The binder covers a largely helical surface of a ferredoxin from Bacillota, where hydrophobic side chains lie among charged and polar ones. All structures here are computed, and each change in binding reflects how a model rates the variant's interface rather than a measurement.

Target sequence: MKMSIGEKKILFVFGCPNREATVDRLYQVADLIPDPAGRKAVEVLADKLDSEGVEKWYRCFFYNMKLEMEAYYRHKAILNRIVGGSMEVDNDEIDED

Starting binder, an 83-residue minibinder: SEEEIIAALLRLLAEAGEDPDEKLEAAKRAGGSPGMVIIFLVKAYIDARAKRNGGKRPTYSPAQKAVLNAALIAFMKELRGDN

Predicted complex (target, then binder):
Amino acid sequence: MKMSIGEKKILFVFGCPNREATVDRLYQVADLIPDPAGRKAVEVLADKLDSEGVEKWYRCFFYNMKLEMEAYYRHKAILNRIVGGSMEVDNDEIDED
Amino acid sequence: SEEEIIAALLRLLAEAGEDPDEKLEAAKRAGGSPGMVIIFLVKAYIDARAKRNGGKRPTYSPAQKAVLNAALIAFMKELRGDN
Repeated sequence: MKMSIGEKKILFVFGCPNREATVDRLYQVADLIPDPAGRKAVEVLADKLDSEGVEKWYRCFFYNMKLEMEAYYRHKAILNRIVGGSMEVDNDEIDED
Repeated sequence: SEEEIIAALLRLLAEAGEDPDEKLEAAKRAGGSPGMVIIFLVKAYIDARAKRNGGKRPTYSPAQKAVLNAALIAFMKELRGDN
């Protein structure tokens, strides 16, 4: 299943290893979004996960996506420290966390 | 503002019986930006309300919906800001 980074962000926050529970939560979240385009985007994601055959792969897919997103945000946090922390910080703090 | 949204979500979490300081720190560890912190707090509140409602979908008051709507608007902006 191919997902955009925006869809992965949504799933990273609201998803869980259980496909059926994730679908239910995504529809619940969509109902709370006032922007029609944003609501549609979440509904489309829920529809994708609710389609036939996804149950066979969903659990493994979710754990792989979660690892990918954890790495994504870890790298983003390191980059923000370097850029946002200014030139005052020496370069060798990469593994301090 | 994002600070006002976060403060409102923390008040809702406390009203739902959660420790707001604990939830804020967990959200900060999980997300790398204010928009992600906001949306992790939304998740925590939805989960807390479902737990108090026996796992079933809760009904939100107009004041609660207003906070959730504002938070989700901020999250959608975060998604678009990744250009």

Each round makes one substitution in the binder and compares the variant with the best design so far.

## Round 1: I39L

True or false: relative to the starting design, I39L in helix 3 is predicted to favor binding.

Result: False; predicted binding is about the same. Isoleucine lies against target V13 and F14, whereas leucine reaches only V13. Elsewhere, binder F75 picks up target F14 and binder E78 pairs with target K9, while binder Y60 loses its hydrogen bond to target Q28. These shifts may cancel out. I39 stays.

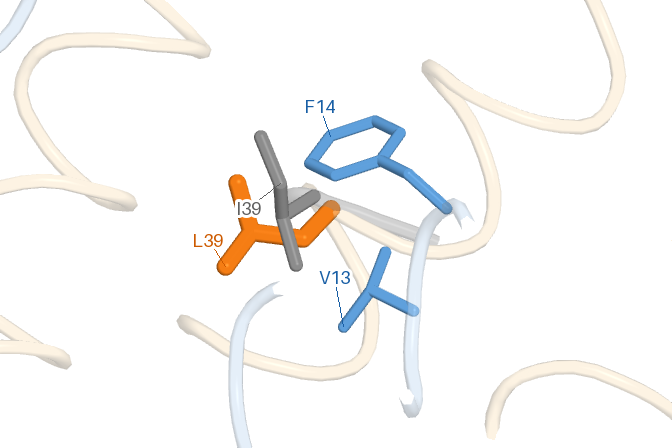
I39L, with the old side chain gray, the new one orange, and target V13 and F14 blue. Here and below, any dashes link polar atoms that lie close in one sampled model; a bond that most other predictions lack is treated as absent in the text.

## Round 2: Y60Q

Does the Y60Q variant lose predicted affinity for the target?

Result: Yes, and the predicted loss is large. From its loop, tyrosine hydrogen-bonds to target Q28 and rests on L32. With glutamine, the binder cannot be placed reliably, so there are no new contacts to compare. Glutamine can also form hydrogen bonds, which suggests that the ring's reach or packing is what matters. Y60 stays.

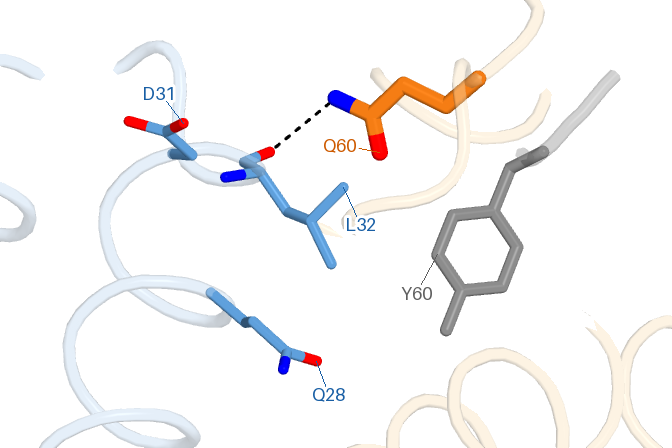
Y60Q with target Q28, D31 and L32.

## Round 3: V42Y

Where does V42Y, in helix 3, stand against the best design so far in predicted binding?

Result: Behind it. Both side chains touch target F14, but with tyrosine, binder R57, Y60 and L68 lose contacts with target Q28 or L32. The bulky ring may nudge that part of the interface apart, and new polar contacts from binder E78 do not make up for it. V42 stays.

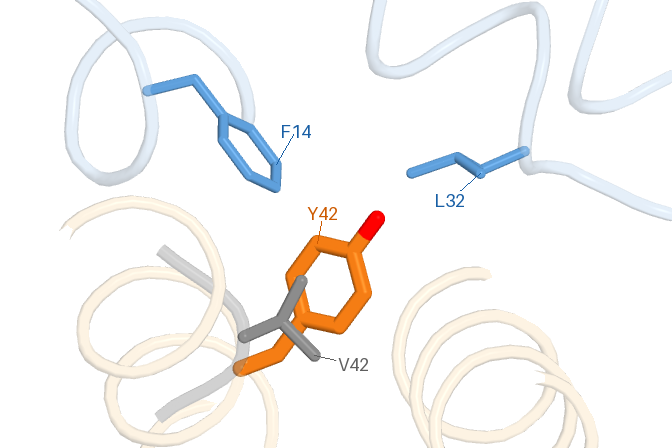
V42Y with target F14 and L32.

## Round 4: I39G

True or false: I39G is expected to favor binding over the best design so far.

Result: True; predicted binding improves. Glycine only grazes target V13 and F14, which isoleucine covered. However, binder M36 and F75 now reach target V13, and binder I46 meets target L32, although binder Y60 loses its hydrogen bond. Removing bulk seems to let the surrounding side chains settle closer. I39G is carried forward.

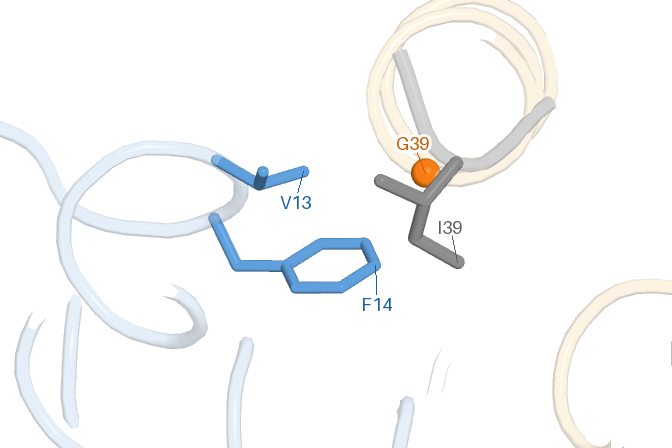
I39G with target V13 and F14.

## Round 5: G81K

Does G81K cost the binder any modelled affinity?

Result: No, modelled affinity is preserved. Neither glycine nor lysine makes lasting contact with the target from this loop position, so the added charge has no evident partner. Binder L72 gains a contact with target F14, to no clear effect. G81 stays.

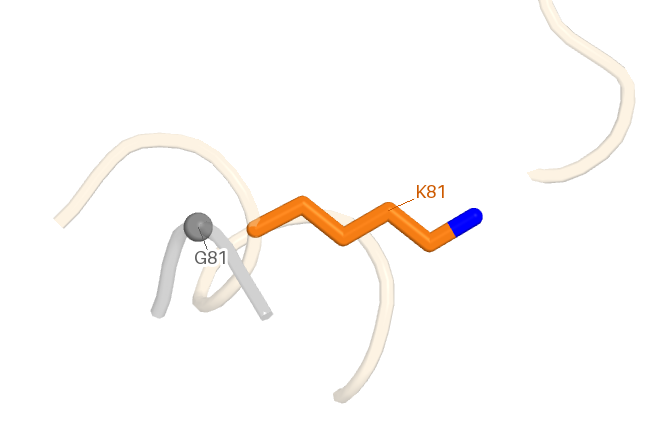
G81K, with no target residue near enough to draw.

## Round 6: K43R

Where does K43R, in helix 3, place the binder in computed affinity?

Result: Ahead of the best design so far. Arginine keeps lysine's contacts with target V13 and F14, adds hydrogen bonds to the backbone of V13 and G15, and lies against R25. Binder L72 also meets target F14. Arginine's flat guanidinium group offers several hydrogen-bond donors, which probably suits this stretch of backbone despite the positive charge of target R25 nearby. K43R is carried forward.

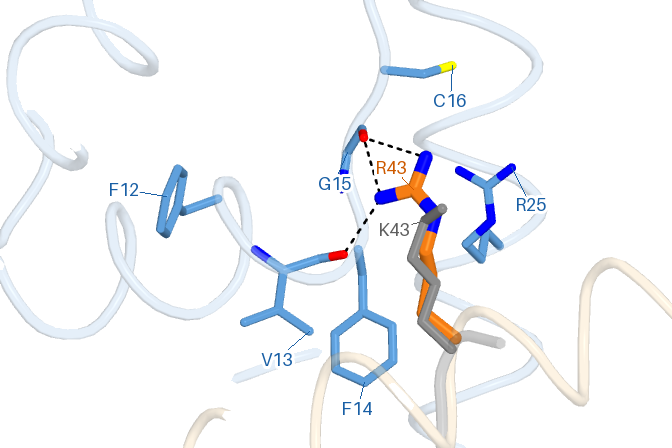
K43R with target F12, V13, F14, G15, C16 and R25.

## Round 7: N69F

True or false: N69F, in helix 4, is predicted to favor binding.

Result: False; it is predicted to disfavor binding. Phenylalanine keeps asparagine's contact with target P34 and adds L32, but binder L72 loses target F14 and binder M76 loses target V42. The ring may gain its own contact at the expense of packing farther along the helix. N69 stays.

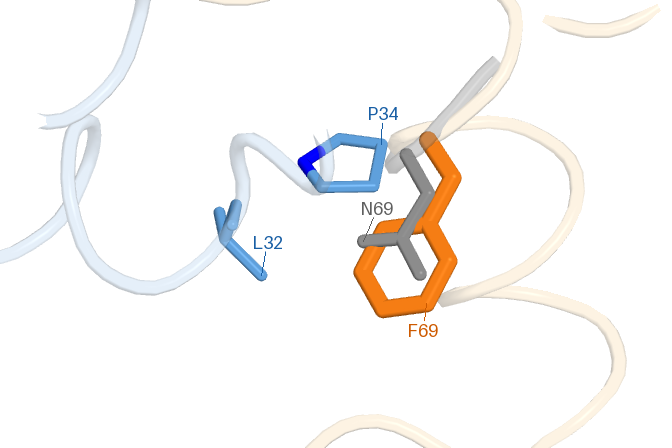
N69F with target L32 and P34.

## Round 8: M36Q

Does M36Q, in helix 3, lower the expected affinity?

Result: No, expected affinity holds. Methionine touches target V13 and Y73, while the more polar glutamine keeps only Y73. Binder R43 also stops packing against target V13, and binder L79 gains a backbone hydrogen bond with target K9. The lost packing appears dispensable here. M36 stays.

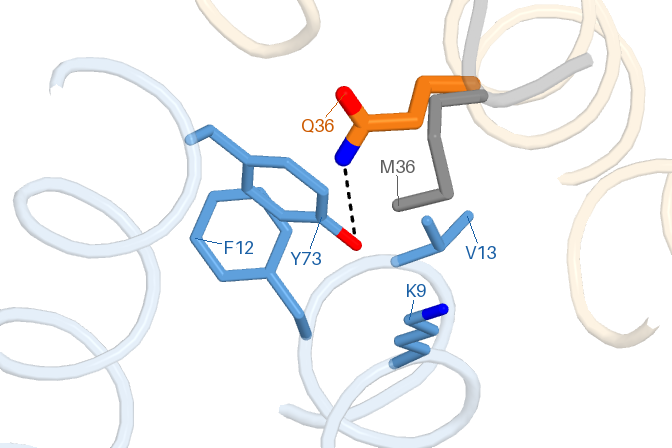
M36Q with target K9, F12, V13 and Y73.

## Round 9: L79V

How does L79V, in helix 4, compare with the best design so far in predicted binding?

Result: It comes out ahead. Leucine sits against target K9 and I10, whereas the shorter valine sits against G6 and I10. Binder E78 now forms a salt bridge and a backbone hydrogen bond with target K9, and binder M36 reaches target F12. Valine may leave room for that charge pair, though the pair also appears in rounds 1 and 3 without an overall gain. L79V is carried forward.

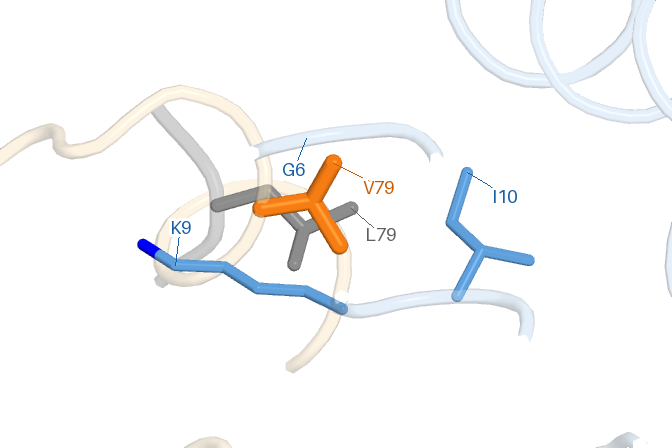
L79V with target G6, K9 and I10.

## Round 10: G39N

True or false: G39N would favor binding in the model.

Result: False; modelled binding is essentially unaffected. Asparagine makes fuller contact with target V13 than glycine does. Other contacts shift, including a new salt bridge from binder R80 to target D35 and a lost hydrogen bond from binder E78 to target Y73. Glycine is thus not essential, and the drawback of isoleucine and leucine may be their hydrophobic bulk. G39 stays.

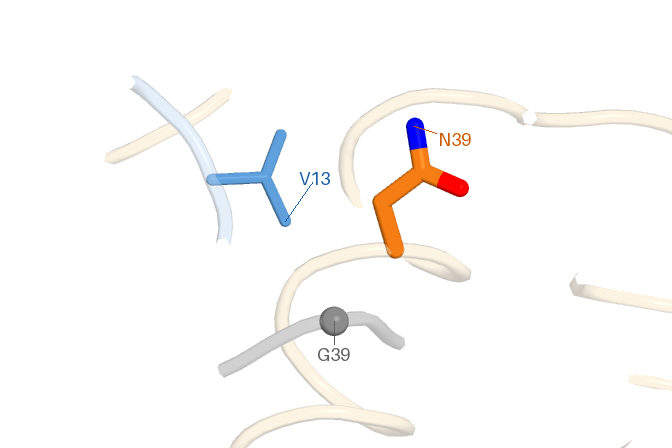
G39N with target V13.

## Round 11: I46Q

Does the I46Q variant lose computed affinity?

Result: No, computed affinity is preserved. From helix 3, isoleucine only brushes target Q28, V29 and L32. Glutamine instead lies against target R25 and hydrogen-bonds to it, while binder R43 trades its packing on that residue for a hydrogen bond to the backbone of target F14. The exchange appears even. I46 stays.

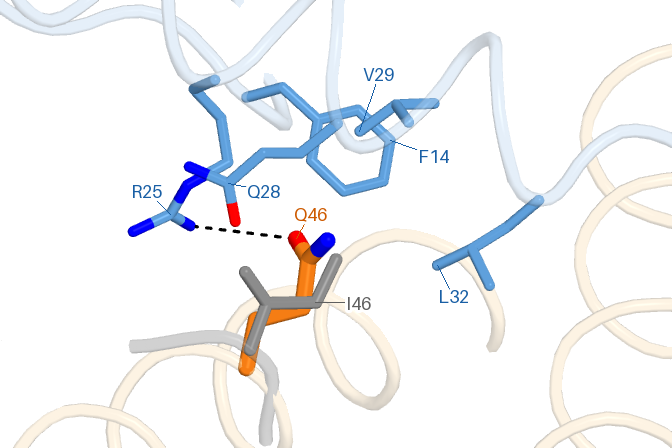
I46Q with target F14, R25, Q28, V29 and L32.

## Round 12: F40W

Where does F40W, in helix 3, stand in predicted binding?

Result: Level with the best design so far. Both aromatic side chains cover target F12 and V13, and the larger tryptophan finds no additional partner. F40 stays.

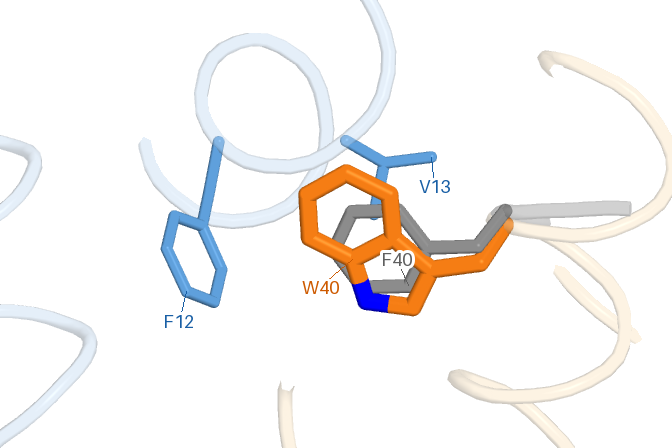
F40W with target F12 and V13.

## Round 13: D47E

True or false: D47E, in helix 3, is expected to strengthen binding.

Result: False; expected binding is much the same. Either acid forms a salt bridge with target R25, so charge seems to matter more than length. Binder R43 loses its packing on that arginine at no apparent cost. D47 stays.

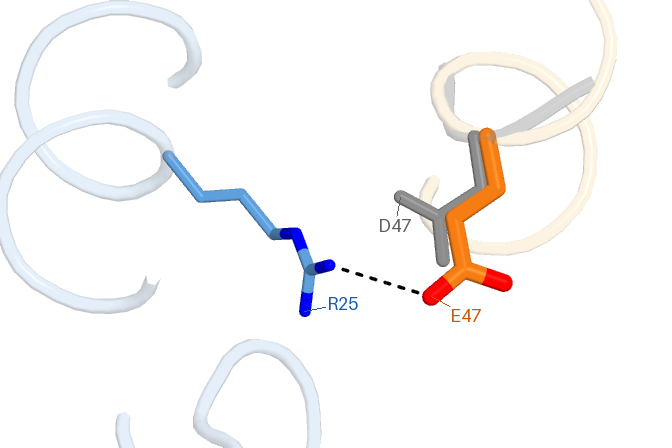
D47E with target R25.

## Round 14: E78L

Does E78L, in helix 4, reduce predicted affinity?

Result: Yes, predicted affinity falls. Glutamate makes a salt bridge and a backbone hydrogen bond with target K9, plus a hydrogen bond to target Y73. Leucine loses all of these and scarcely reaches K9. Its lack of a charged, hydrogen-bonding group is the likely cause. E78 stays.

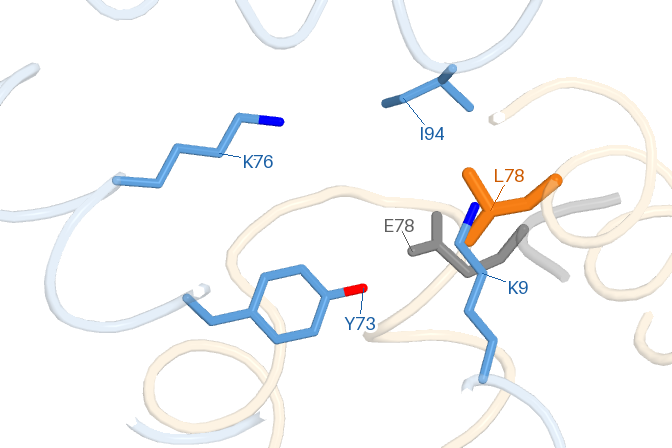
E78L with target K9, Y73, K76 and I94.

## Round 15: V42I

Where does V42I rank against the best design so far in modelled binding?

Result: Level with it. Isoleucine meets target F14 as valine does. Binder Y60 regains its hydrogen bond to target Q28, while binder L72 loses target F14. The site seems to accommodate an extra carbon more readily than a tyrosine ring. V42 stays.

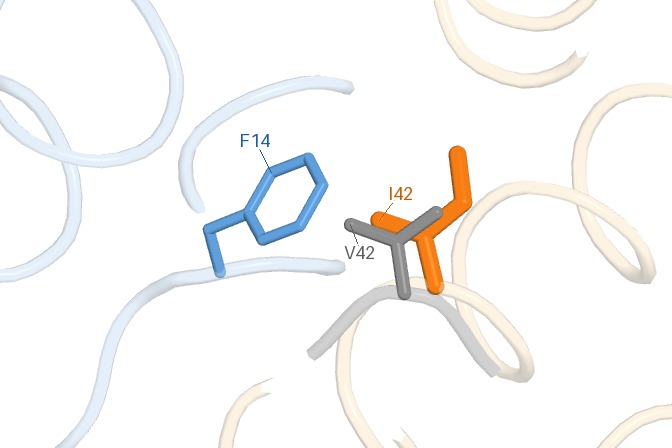
V42I with target F14.

## Round 16: M36L

True or false: M36L is predicted to favor binding over the best design so far.

Result: False; predicted binding is about the same. Leucine, similar to methionine in size and hydrophobicity, keeps the contacts with target F12, V13 and Y73. M36 stays.

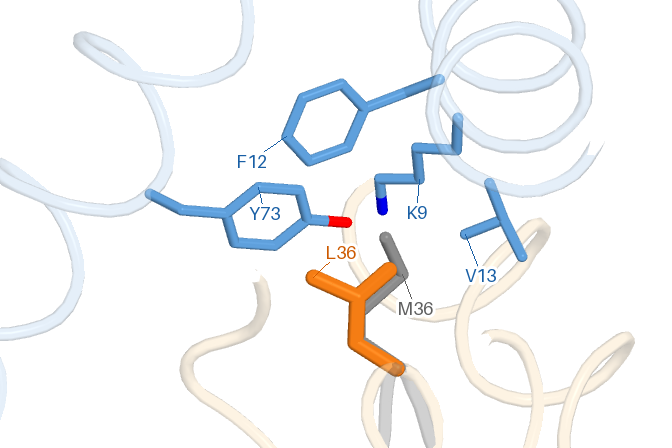
M36L with target K9, F12, V13 and Y73.

## What this target wants from a binder

The best design overall carries I39G, K43R and L79V, and its predicted binding is far better than that of the start.

Final sequence: SEEEIIAALLRLLAEAGEDPDEKLEAAKRAGGSPGMVIGFLVRAYIDARAKRNGGKRPTYSPAQKAVLNAALIAFMKEVRGDN

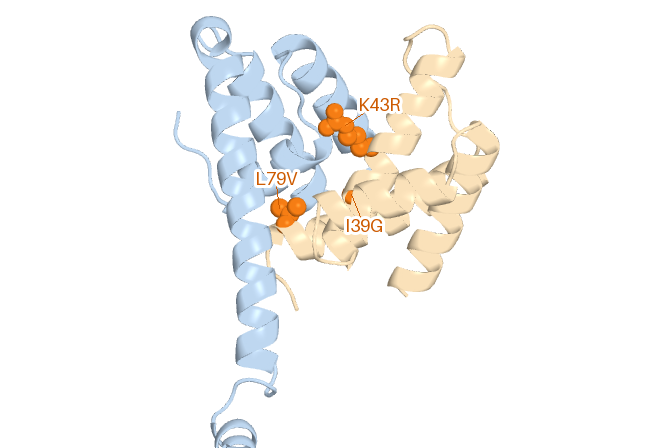
The whole final complex, with the target pale blue, the binder pale orange, and the substitutions I39G, K43R and L79V as orange spheres.

The predictions favor a hydrophobic face built from binder helices 3 and 4. Binder M36, F40, V42 and F75 cover the target patch of I10, F12, V13 and F14, while binder L68, L72, I73 and M76 cover the region around target L32, I33 and P34. The binder's loop tyrosine, Y60, adjoins that region, and replacing it with glutamine gives the largest predicted loss.

Around this face, the predictions favor arginine at binder position 43 to bond with the target backbone, and glutamate at 78 to pair with target K9. Either acid serves at binder position 47, opposite target R25. Compact residues do best at binder positions 39 (glycine or asparagine) and 79 (valine), while 36, 40, 46 and 81 tolerate the substitutions tried.

The predictions argue against bulky aliphatic side chains at binder position 39, aromatic rings at 42 or 69, and giving up Y60 or E78. Against this surface, a side chain's own contacts seem to help only when they also leave its neighbors room to pack.